An antibody against a helix-turn-helix protein from Bacteroidota

This site on a helix-turn-helix protein from Bacteroidota posed a mixed chemical problem. Its hydrophobic side chains lay among charged ones, so an antibody had to cover nonpolar surface while compensating any charges it pulled away from water. All structures and binding effects here, however plausible, were predicted rather than measured.

Target: MEGRKLRCTQQVAILIRHLRRKKEYSQEYMAAHLDISQNAYSKLETGKIPMTIDRLCEVARILDIAPSDLLAEINADHHL

Starting antibody Fv, numbered sequentially along each chain: VH: QVQLVQSGAEVKKPGASVKVSCKASGYTFTDYNINWMRQAPGQGLEWMGWILPFLGRTKYADKFQGRVTFTLDTSISTAYMELSRLRSDDTAVYYCARREIPGHPLDYWGQGTLVTVSS VL: DVVMTQSPLSLPVTLGQPASISCRSSQSFVGKYAQRKFHWYLQKPGQSPQLLIYKTSNRASGVPDRFSGSGSGTDFTLKISRVEAEDVGVYYCMQSLRAPYTFGQGTKLEIK

Co-folded model of the target and the binder:
Amino acid sequence: MEGRKLRCTQQVAILIRHLRRKKEYSQEYMAAHLDISQNAYSKLETGKIPMTIDRLCEVARILDIAPSDLLAEINADHHL
Amino acid sequence: QVQLVQSGAEVKKPGASVKVSCKASGYTFTDYNINWMRQAPGQGLEWMGWILPFLGRTKYADKFQGRVTFTLDTSISTAYMELSRLRSDDTAVYYCARREIPGHPLDYWGQGTLVTVSS
Amino acid sequence: DVVMTQSPLSLPVTLGQPASISCRSSQSFVGKYAQRKFHWYLQKPGQSPQLLIYKTSNRASGVPDRFSGSGSGTDFTLKISRVEAEDVGVYYCMQSLRAPYTFGQGTKLEIK
Repeated sequence: MEGRKLRCTQQVAILIRHLRRKKEYSQEYMAAHLDISQNAYSKLETGKIPMTIDRLCEVARILDIAPSDLLAEINADHHL
Repeated sequence: QVQLVQSGAEVKKPGASVKVSCKASGYTFTDYNINWMRQAPGQGLEWMGWILPFLGRTKYADKFQGRVTFTLDTSISTAYMELSRLRSDDTAVYYCARREIPGHPLDYWGQGTLVTVSS
Repeated sequence: DVVMTQSPLSLPVTLGQPASISCRSSQSFVGKYAQRKFHWYLQKPGQSPQLLIYKTSNRASGVPDRFSGSGSGTDFTLKISRVEAEDVGVYYCMQSLRAPYTFGQGTKLEIK
């Protein structure tokens, strides 16, 4: 939505998708390593469902990135 | 091949604004942040901030907060840096560089844009 | 802010001899993710900076294997095994551990 703030979950999901694609990992690859269905993983990347802190950490581990780096790239909205 | 091409040199008076462009080619524009640095004559490098194309988010170094604005035109793969209320100590070469997402190295740099602020 | 301190600031070297540049950080780079946040750049005369070494020890594309990087914690080193004429310029270390990202003061490498 143009001009609308993205929720933190949406920003993280978009960033995770970019990182997965840069590693040339399929959604099936991610799902297998998370022990969930591809359909369930696809929903994580939409950014419209919640992501637990544990799930974020598992995804970050598979992508070989610190979870804090994902959070540093998004707007924490600490300006207001 | 990856290329970042910046706009030409500018001469400004104190109190004016300057807008520098950085046109990217040879890669998927949304895969990398655009970072801005400056280098005063005979001095080292200073990071000014970044803009994240695929989220439209910006981060500004505190020193420049309130004076600098980063914008994009994704249709032409171009980033812009505008610095306002210029002072003589803003005289520098301004660089754009791309950063892998999330922020690791600045792997390709523009050629630089000299901005001279003189009374 | 994380302060990056280079030594030496001026480095005259004879062609074919080794060179070493140190960079010390005011903040410790603890763990594998932190060490990914340290980089080296070379600015050749009249040129923009170019990536030389990223994530402490990885050579950028096209960088000869006579360049190597190492370090951990607060202390990082760039080594050139045999200096060539094309190596002349100013070397900068950089941290991306936390914003504002900061560079060292630069080390000017010159041929004696």

When heavy-chain P102->Y was introduced into CDR-H3, predicted binding was essentially unchanged. Proline had touched target L19, I65, D69 and E73. Tyrosine lay against D69 and A72 and made a backbone hydrogen bond to E73, perhaps an even exchange. The parent sequence, meaning the best design so far, kept proline.

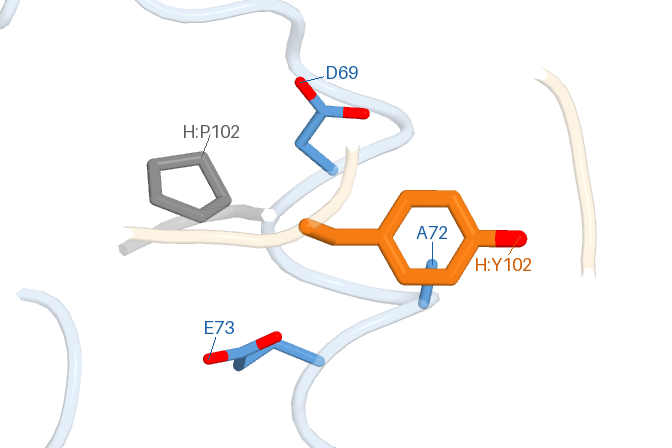
Heavy-chain P102->Y near target D69, A72 and E73 (blue), with the old side chain gray, the new one orange and the old binder overlaid on the new pose. Dashes in these pictures mark polar contacts in a single prediction; the description keeps to bonds found in a majority of the models.

Heavy-chain G103->K appeared to have no effect on modelled binding. Glycine had only grazed target E73, whereas lysine made a backbone hydrogen bond to it and rested on target D69. Neighboring heavy-chain P102 lost its own D69 contact, possibly cancelling the gain.

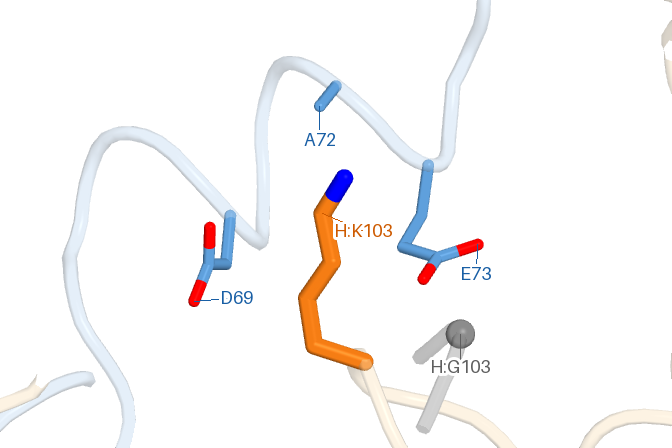
Heavy-chain G103->K beside target D69, A72 and E73.

Given heavy-chain F54->I in CDR-H2, the mutant was expected to bind better than the parent sequence, and it took over that role. Phenylalanine had packed against target I14, L15 and H18, which isoleucine only brushed. However, heavy-chain L55 now reached target L15, suggesting that removing the ring let its neighbor settle onto the hydrophobic patch.

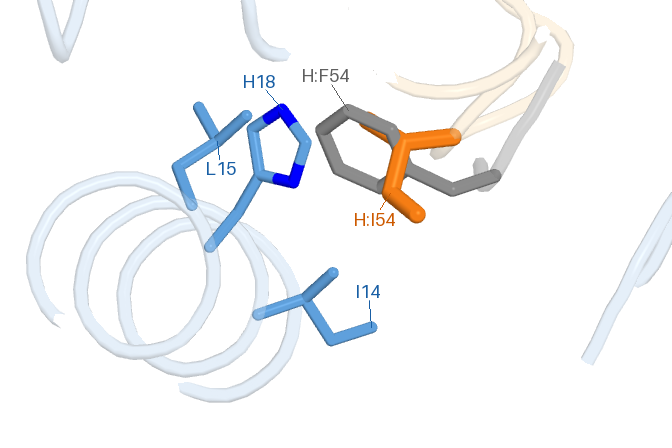
Heavy-chain F54->I beside target I14, L15 and H18.

For heavy-chain P102->R, computed affinity fell far below that of the parent sequence. Proline's contacts with target D69 and E73 gave way to contacts with L19 and I65. Arginine thus placed a positive charge against hydrophobic residues and close to target K23, probably incurring both desolvation and repulsion.

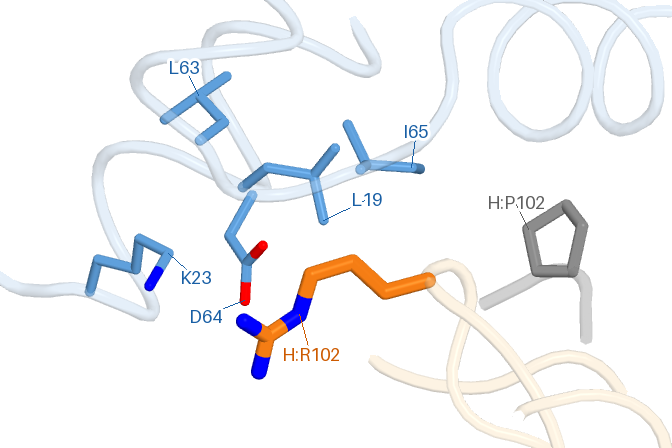
Heavy-chain P102->R near target L19, K23 and I65, with the old binder overlaid on the new pose.

When heavy-chain L106->F was made in CDR-H3, predicted binding stayed about the same. Neither residue touched the target consistently, so the larger ring presumably had little to offer.

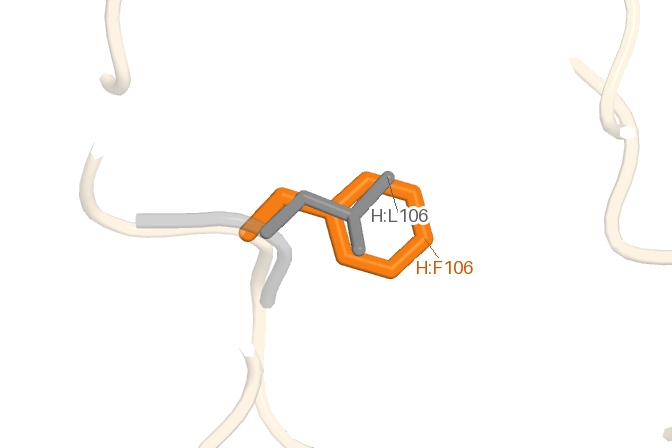
Heavy-chain L106->F, with no target residue near enough to draw.

Heavy-chain P102->H appeared to impair modelled binding. Histidine kept proline's contacts with target D69 and E73, adding A72 and a backbone hydrogen bond to E73. These contacts did not explain the loss.

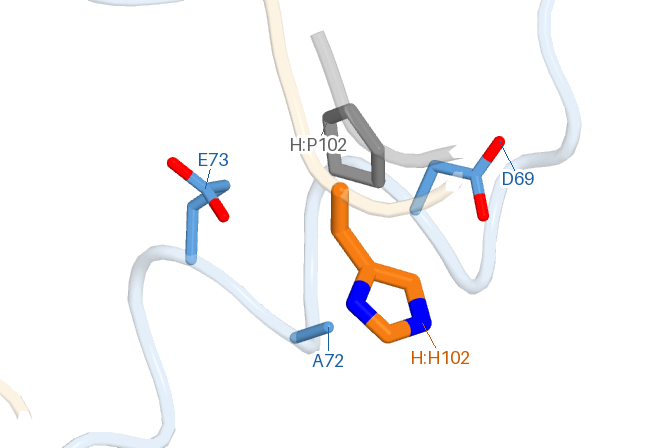
Heavy-chain P102->H beside target D69, A72 and E73.

With heavy-chain R57->N in CDR-H2, the mutant was expected to surpass the parent sequence in binding, and the replacement was carried forward. Arginine had lain along target I74 and N75, hydrogen bonding to the I74 backbone. Asparagine still touched N75 but bonded to target Q11 and the E73 backbone, so the short amide seemed better matched to these polar groups. Heavy-chain N33 also gained a hydrogen bond to E73, and heavy-chain I54 settled against target I14 and H18.

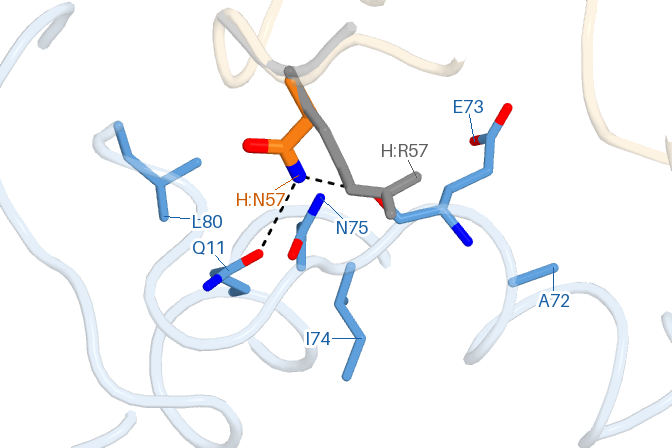
Heavy-chain R57->N beside target Q11, E73, I74 and N75.

The CDR-H3 mutant heavy-chain I101->L matched the parent sequence in computed affinity. Leucine packed against target L19, which isoleucine had scarcely reached. The contacts from heavy-chain N33 to target E73 and heavy-chain I54 to target I14 disappeared, which may have offset that benefit.

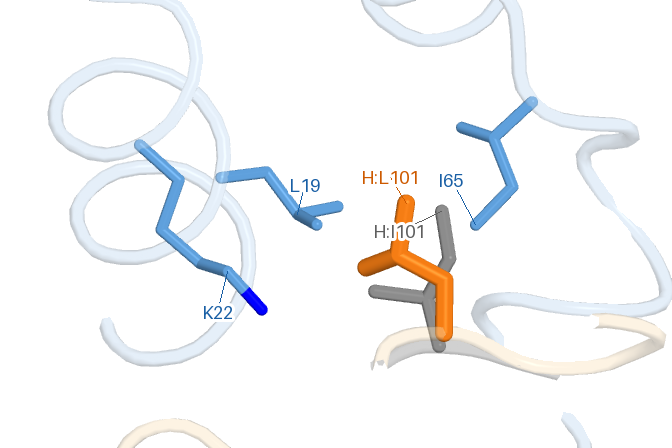
Heavy-chain I101->L beside target L19, K22 and I65.

When heavy-chain P102->A was introduced, predicted binding improved, giving a new parent sequence. Where proline had rested on target D69 and E73, alanine touched I65 and D69 and made a backbone hydrogen bond to E73. Heavy-chain H104 gained a hydrogen bond to D69, while target K22 traded its salt bridge with heavy-chain E100 for a hydrogen bond with heavy-chain Y32. Unlike proline, alanine has a backbone NH, but tyrosine and histidine had also bonded to E73 without benefit, so small size probably mattered too.

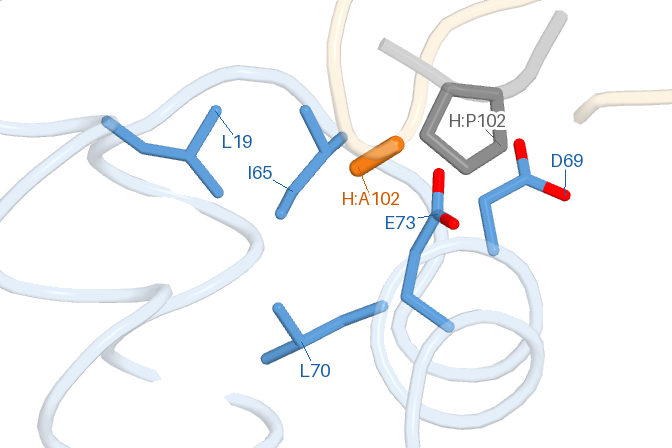
Heavy-chain P102->A beside target I65, D69 and E73.

Heavy-chain N57->Y appeared to weaken modelled binding. Tyrosine kept a hydrogen bond to target Q11 and spread onto G3, R4, I74 and H78, but lost asparagine's bond to the target E73 backbone. The broader contact apparently could not compensate.

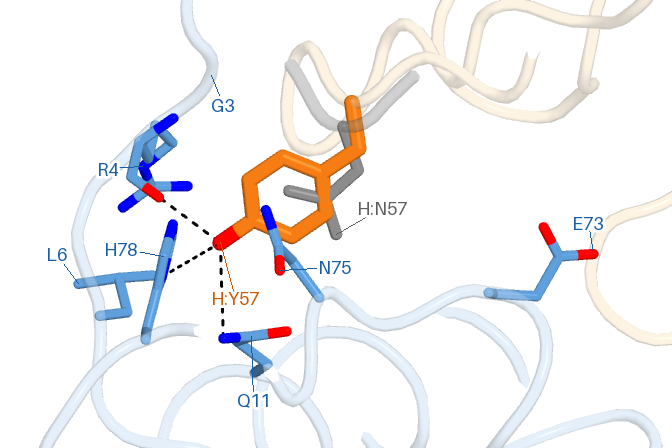
Heavy-chain N57->Y among target G3, R4, Q11, E73, N75 and H78.

Given heavy-chain N57->M, binding was expected to fall short of the parent sequence. Methionine lay against target I74 and N75 without the hydrogen bonds to Q11 and the E73 backbone. Of the residues tried here, only asparagine made that backbone bond, a plausible source of its advantage.

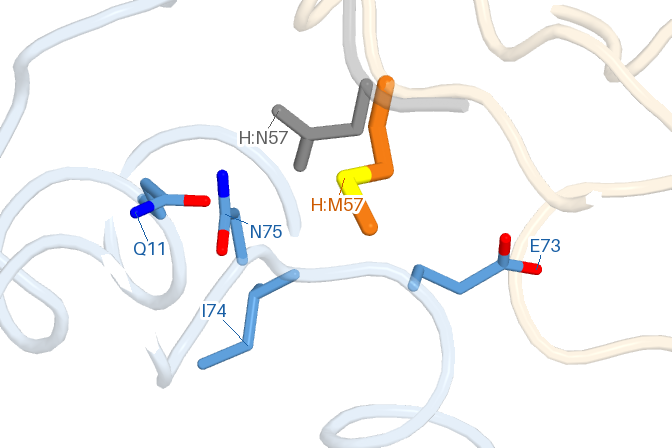
Heavy-chain N57->M beside target Q11, E73, I74 and N75.

For heavy-chain R99->S in CDR-H3, computed affinity was level with the parent sequence. The salt bridge to target E73 vanished, and serine made no lasting contact. The bridge from heavy-chain E100 to target K22 returned, perhaps making up the difference.

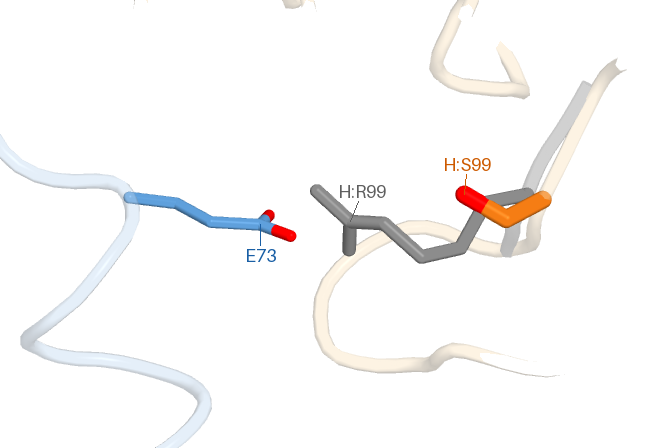
Heavy-chain R99->S with target E73.

When light-chain Y33->F was introduced into CDR-L1, predicted binding hardly changed. Both rings covered target I65, A66 and P67, suggesting that the hydroxyl contributed little on this nonpolar surface.

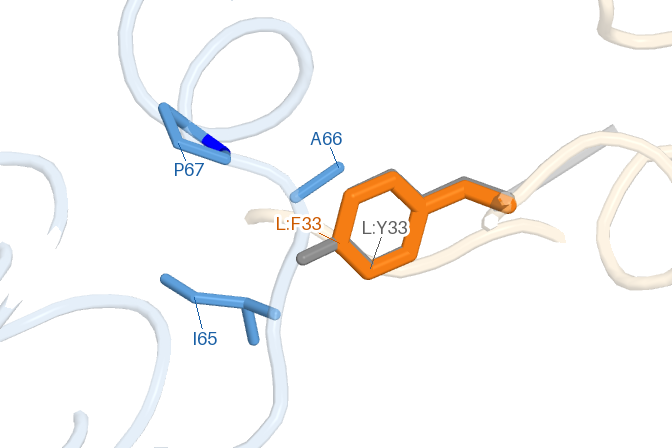
Light-chain Y33->F beside target I65, A66 and P67.

Heavy-chain L52->S in CDR-H2 appeared to impair modelled binding. Leucine had leaned on target E73, whereas serine had no stable contact. Glutamate has nonpolar methylene groups as well as a charge, and serine was probably too short to cover them.

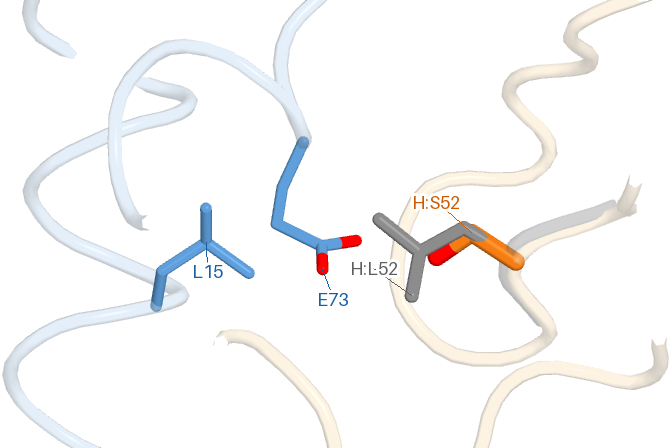
Heavy-chain L52->S with target L15 and E73.

Given heavy-chain Y32->W in CDR-H1, the mutant was expected to bind as well as the parent sequence. Tryptophan lost tyrosine's hydrogen bond to target K22 and found no other partner. K22 paired with heavy-chain E100 instead, apparently an equivalent arrangement.

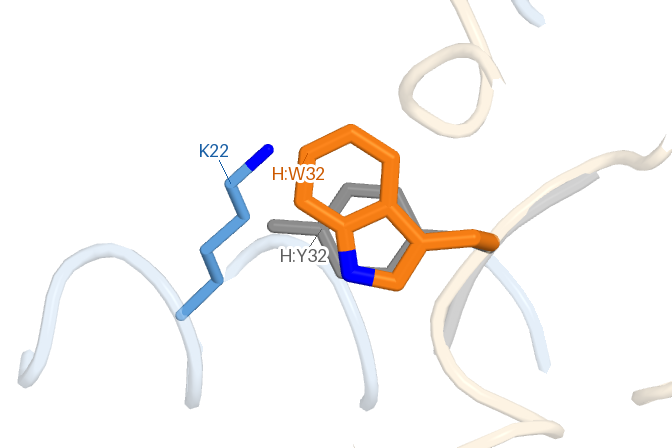
Heavy-chain Y32->W with target K22.

The CDR-H1 mutant heavy-chain D31->N equalled the parent sequence in computed affinity. Asparagine lost a backbone hydrogen bond to target H18 but preserved the side-chain bond and packing, so the negative charge seemed dispensable.

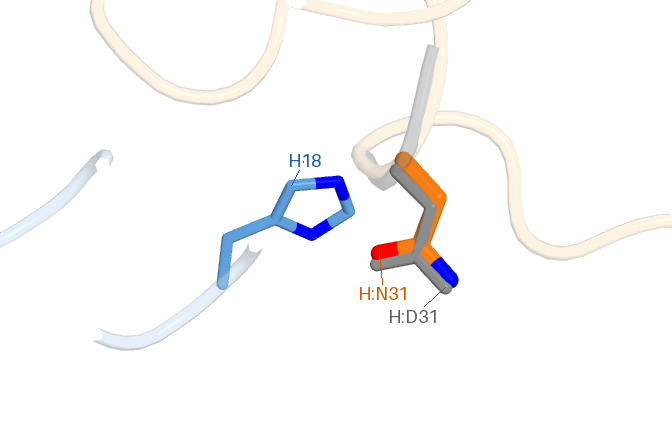
Heavy-chain D31->N beside target H18.

When heavy-chain R99->N was introduced, predicted binding weakened. Like serine, asparagine gave up the salt bridge to target E73, so that loss alone was no explanation. Here, however, heavy-chain E100 did not regain its bridge, heavy-chain Y32 released target K22, and heavy-chain D31 shifted contacts from target H18 to K22. These indirect changes may have separated the two mutants.

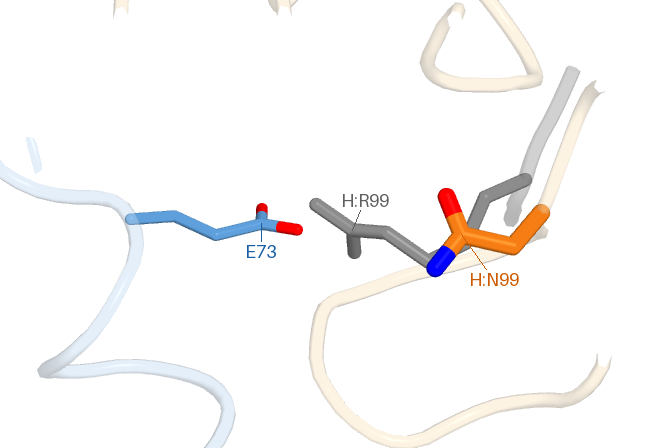
Heavy-chain R99->N with target E73.

Heavy-chain A102->E appeared to reduce modelled binding. Glutamate still touched target I65 but lost the backbone hydrogen bond to target E73 and brought its carboxylate near target D69, where repulsion was likely.

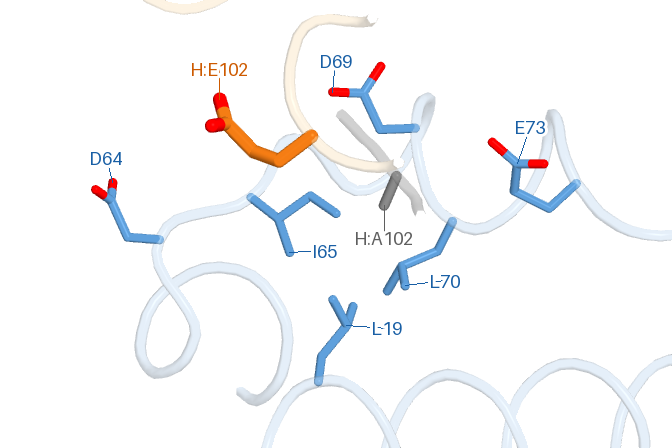
Heavy-chain A102->E beside target I65, D69 and E73.

The best design overall carried heavy-chain F54->I/R57->N/P102->A. It was predicted to bind far better than the start, with a confidently modelled interface.

Final sequence: VH: QVQLVQSGAEVKKPGASVKVSCKASGYTFTDYNINWMRQAPGQGLEWMGWILPILGNTKYADKFQGRVTFTLDTSISTAYMELSRLRSDDTAVYYCARREIAGHPLDYWGQGTLVTVSS VL: DVVMTQSPLSLPVTLGQPASISCRSSQSFVGKYAQRKFHWYLQKPGQSPQLLIYKTSNRASGVPDRFSGSGSGTDFTLKISRVEAEDVGVYYCMQSLRAPYTFGQGTKLEIK

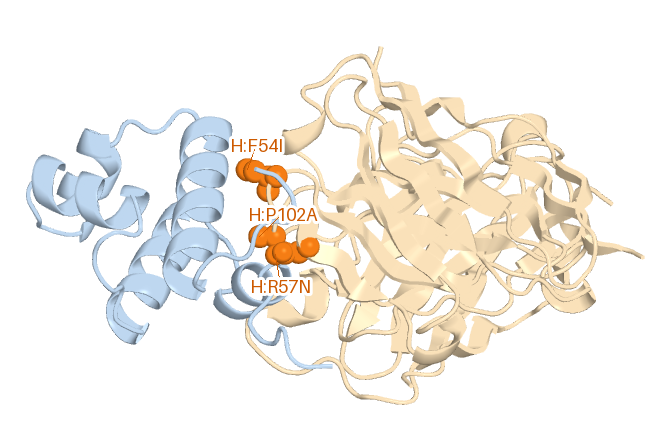
The whole final complex, with the target pale blue, the binder pale orange and side chains differing from the start as orange spheres.

The predictions favored compact side chains at three heavy-chain positions: isoleucine at 54, working with L55 on target I14, L15 and H18; asparagine at 57, linking target Q11 and the E73 backbone; and alanine at 102, beside target I65 and D69. Target E73 was a hub, surrounded also by heavy-chain N33, W50, L52, R99 and I101. Heavy-chain 31 accepted an acid or an amide facing target H18, and light-chain 33 accepted either aromatic ring tried over target I65, A66 and P67. Light-chain R36 and K37 paired with target D64 and D69, respectively, though neither was varied.

Within the heavy chain, the predictions disfavored longer side chains at 57, serine at 52, asparagine at 99, and histidine or either charge at 102, arginine above all. On this surface they generally preferred well-placed hydrogen bonds and modest hydrophobic groups to added bulk.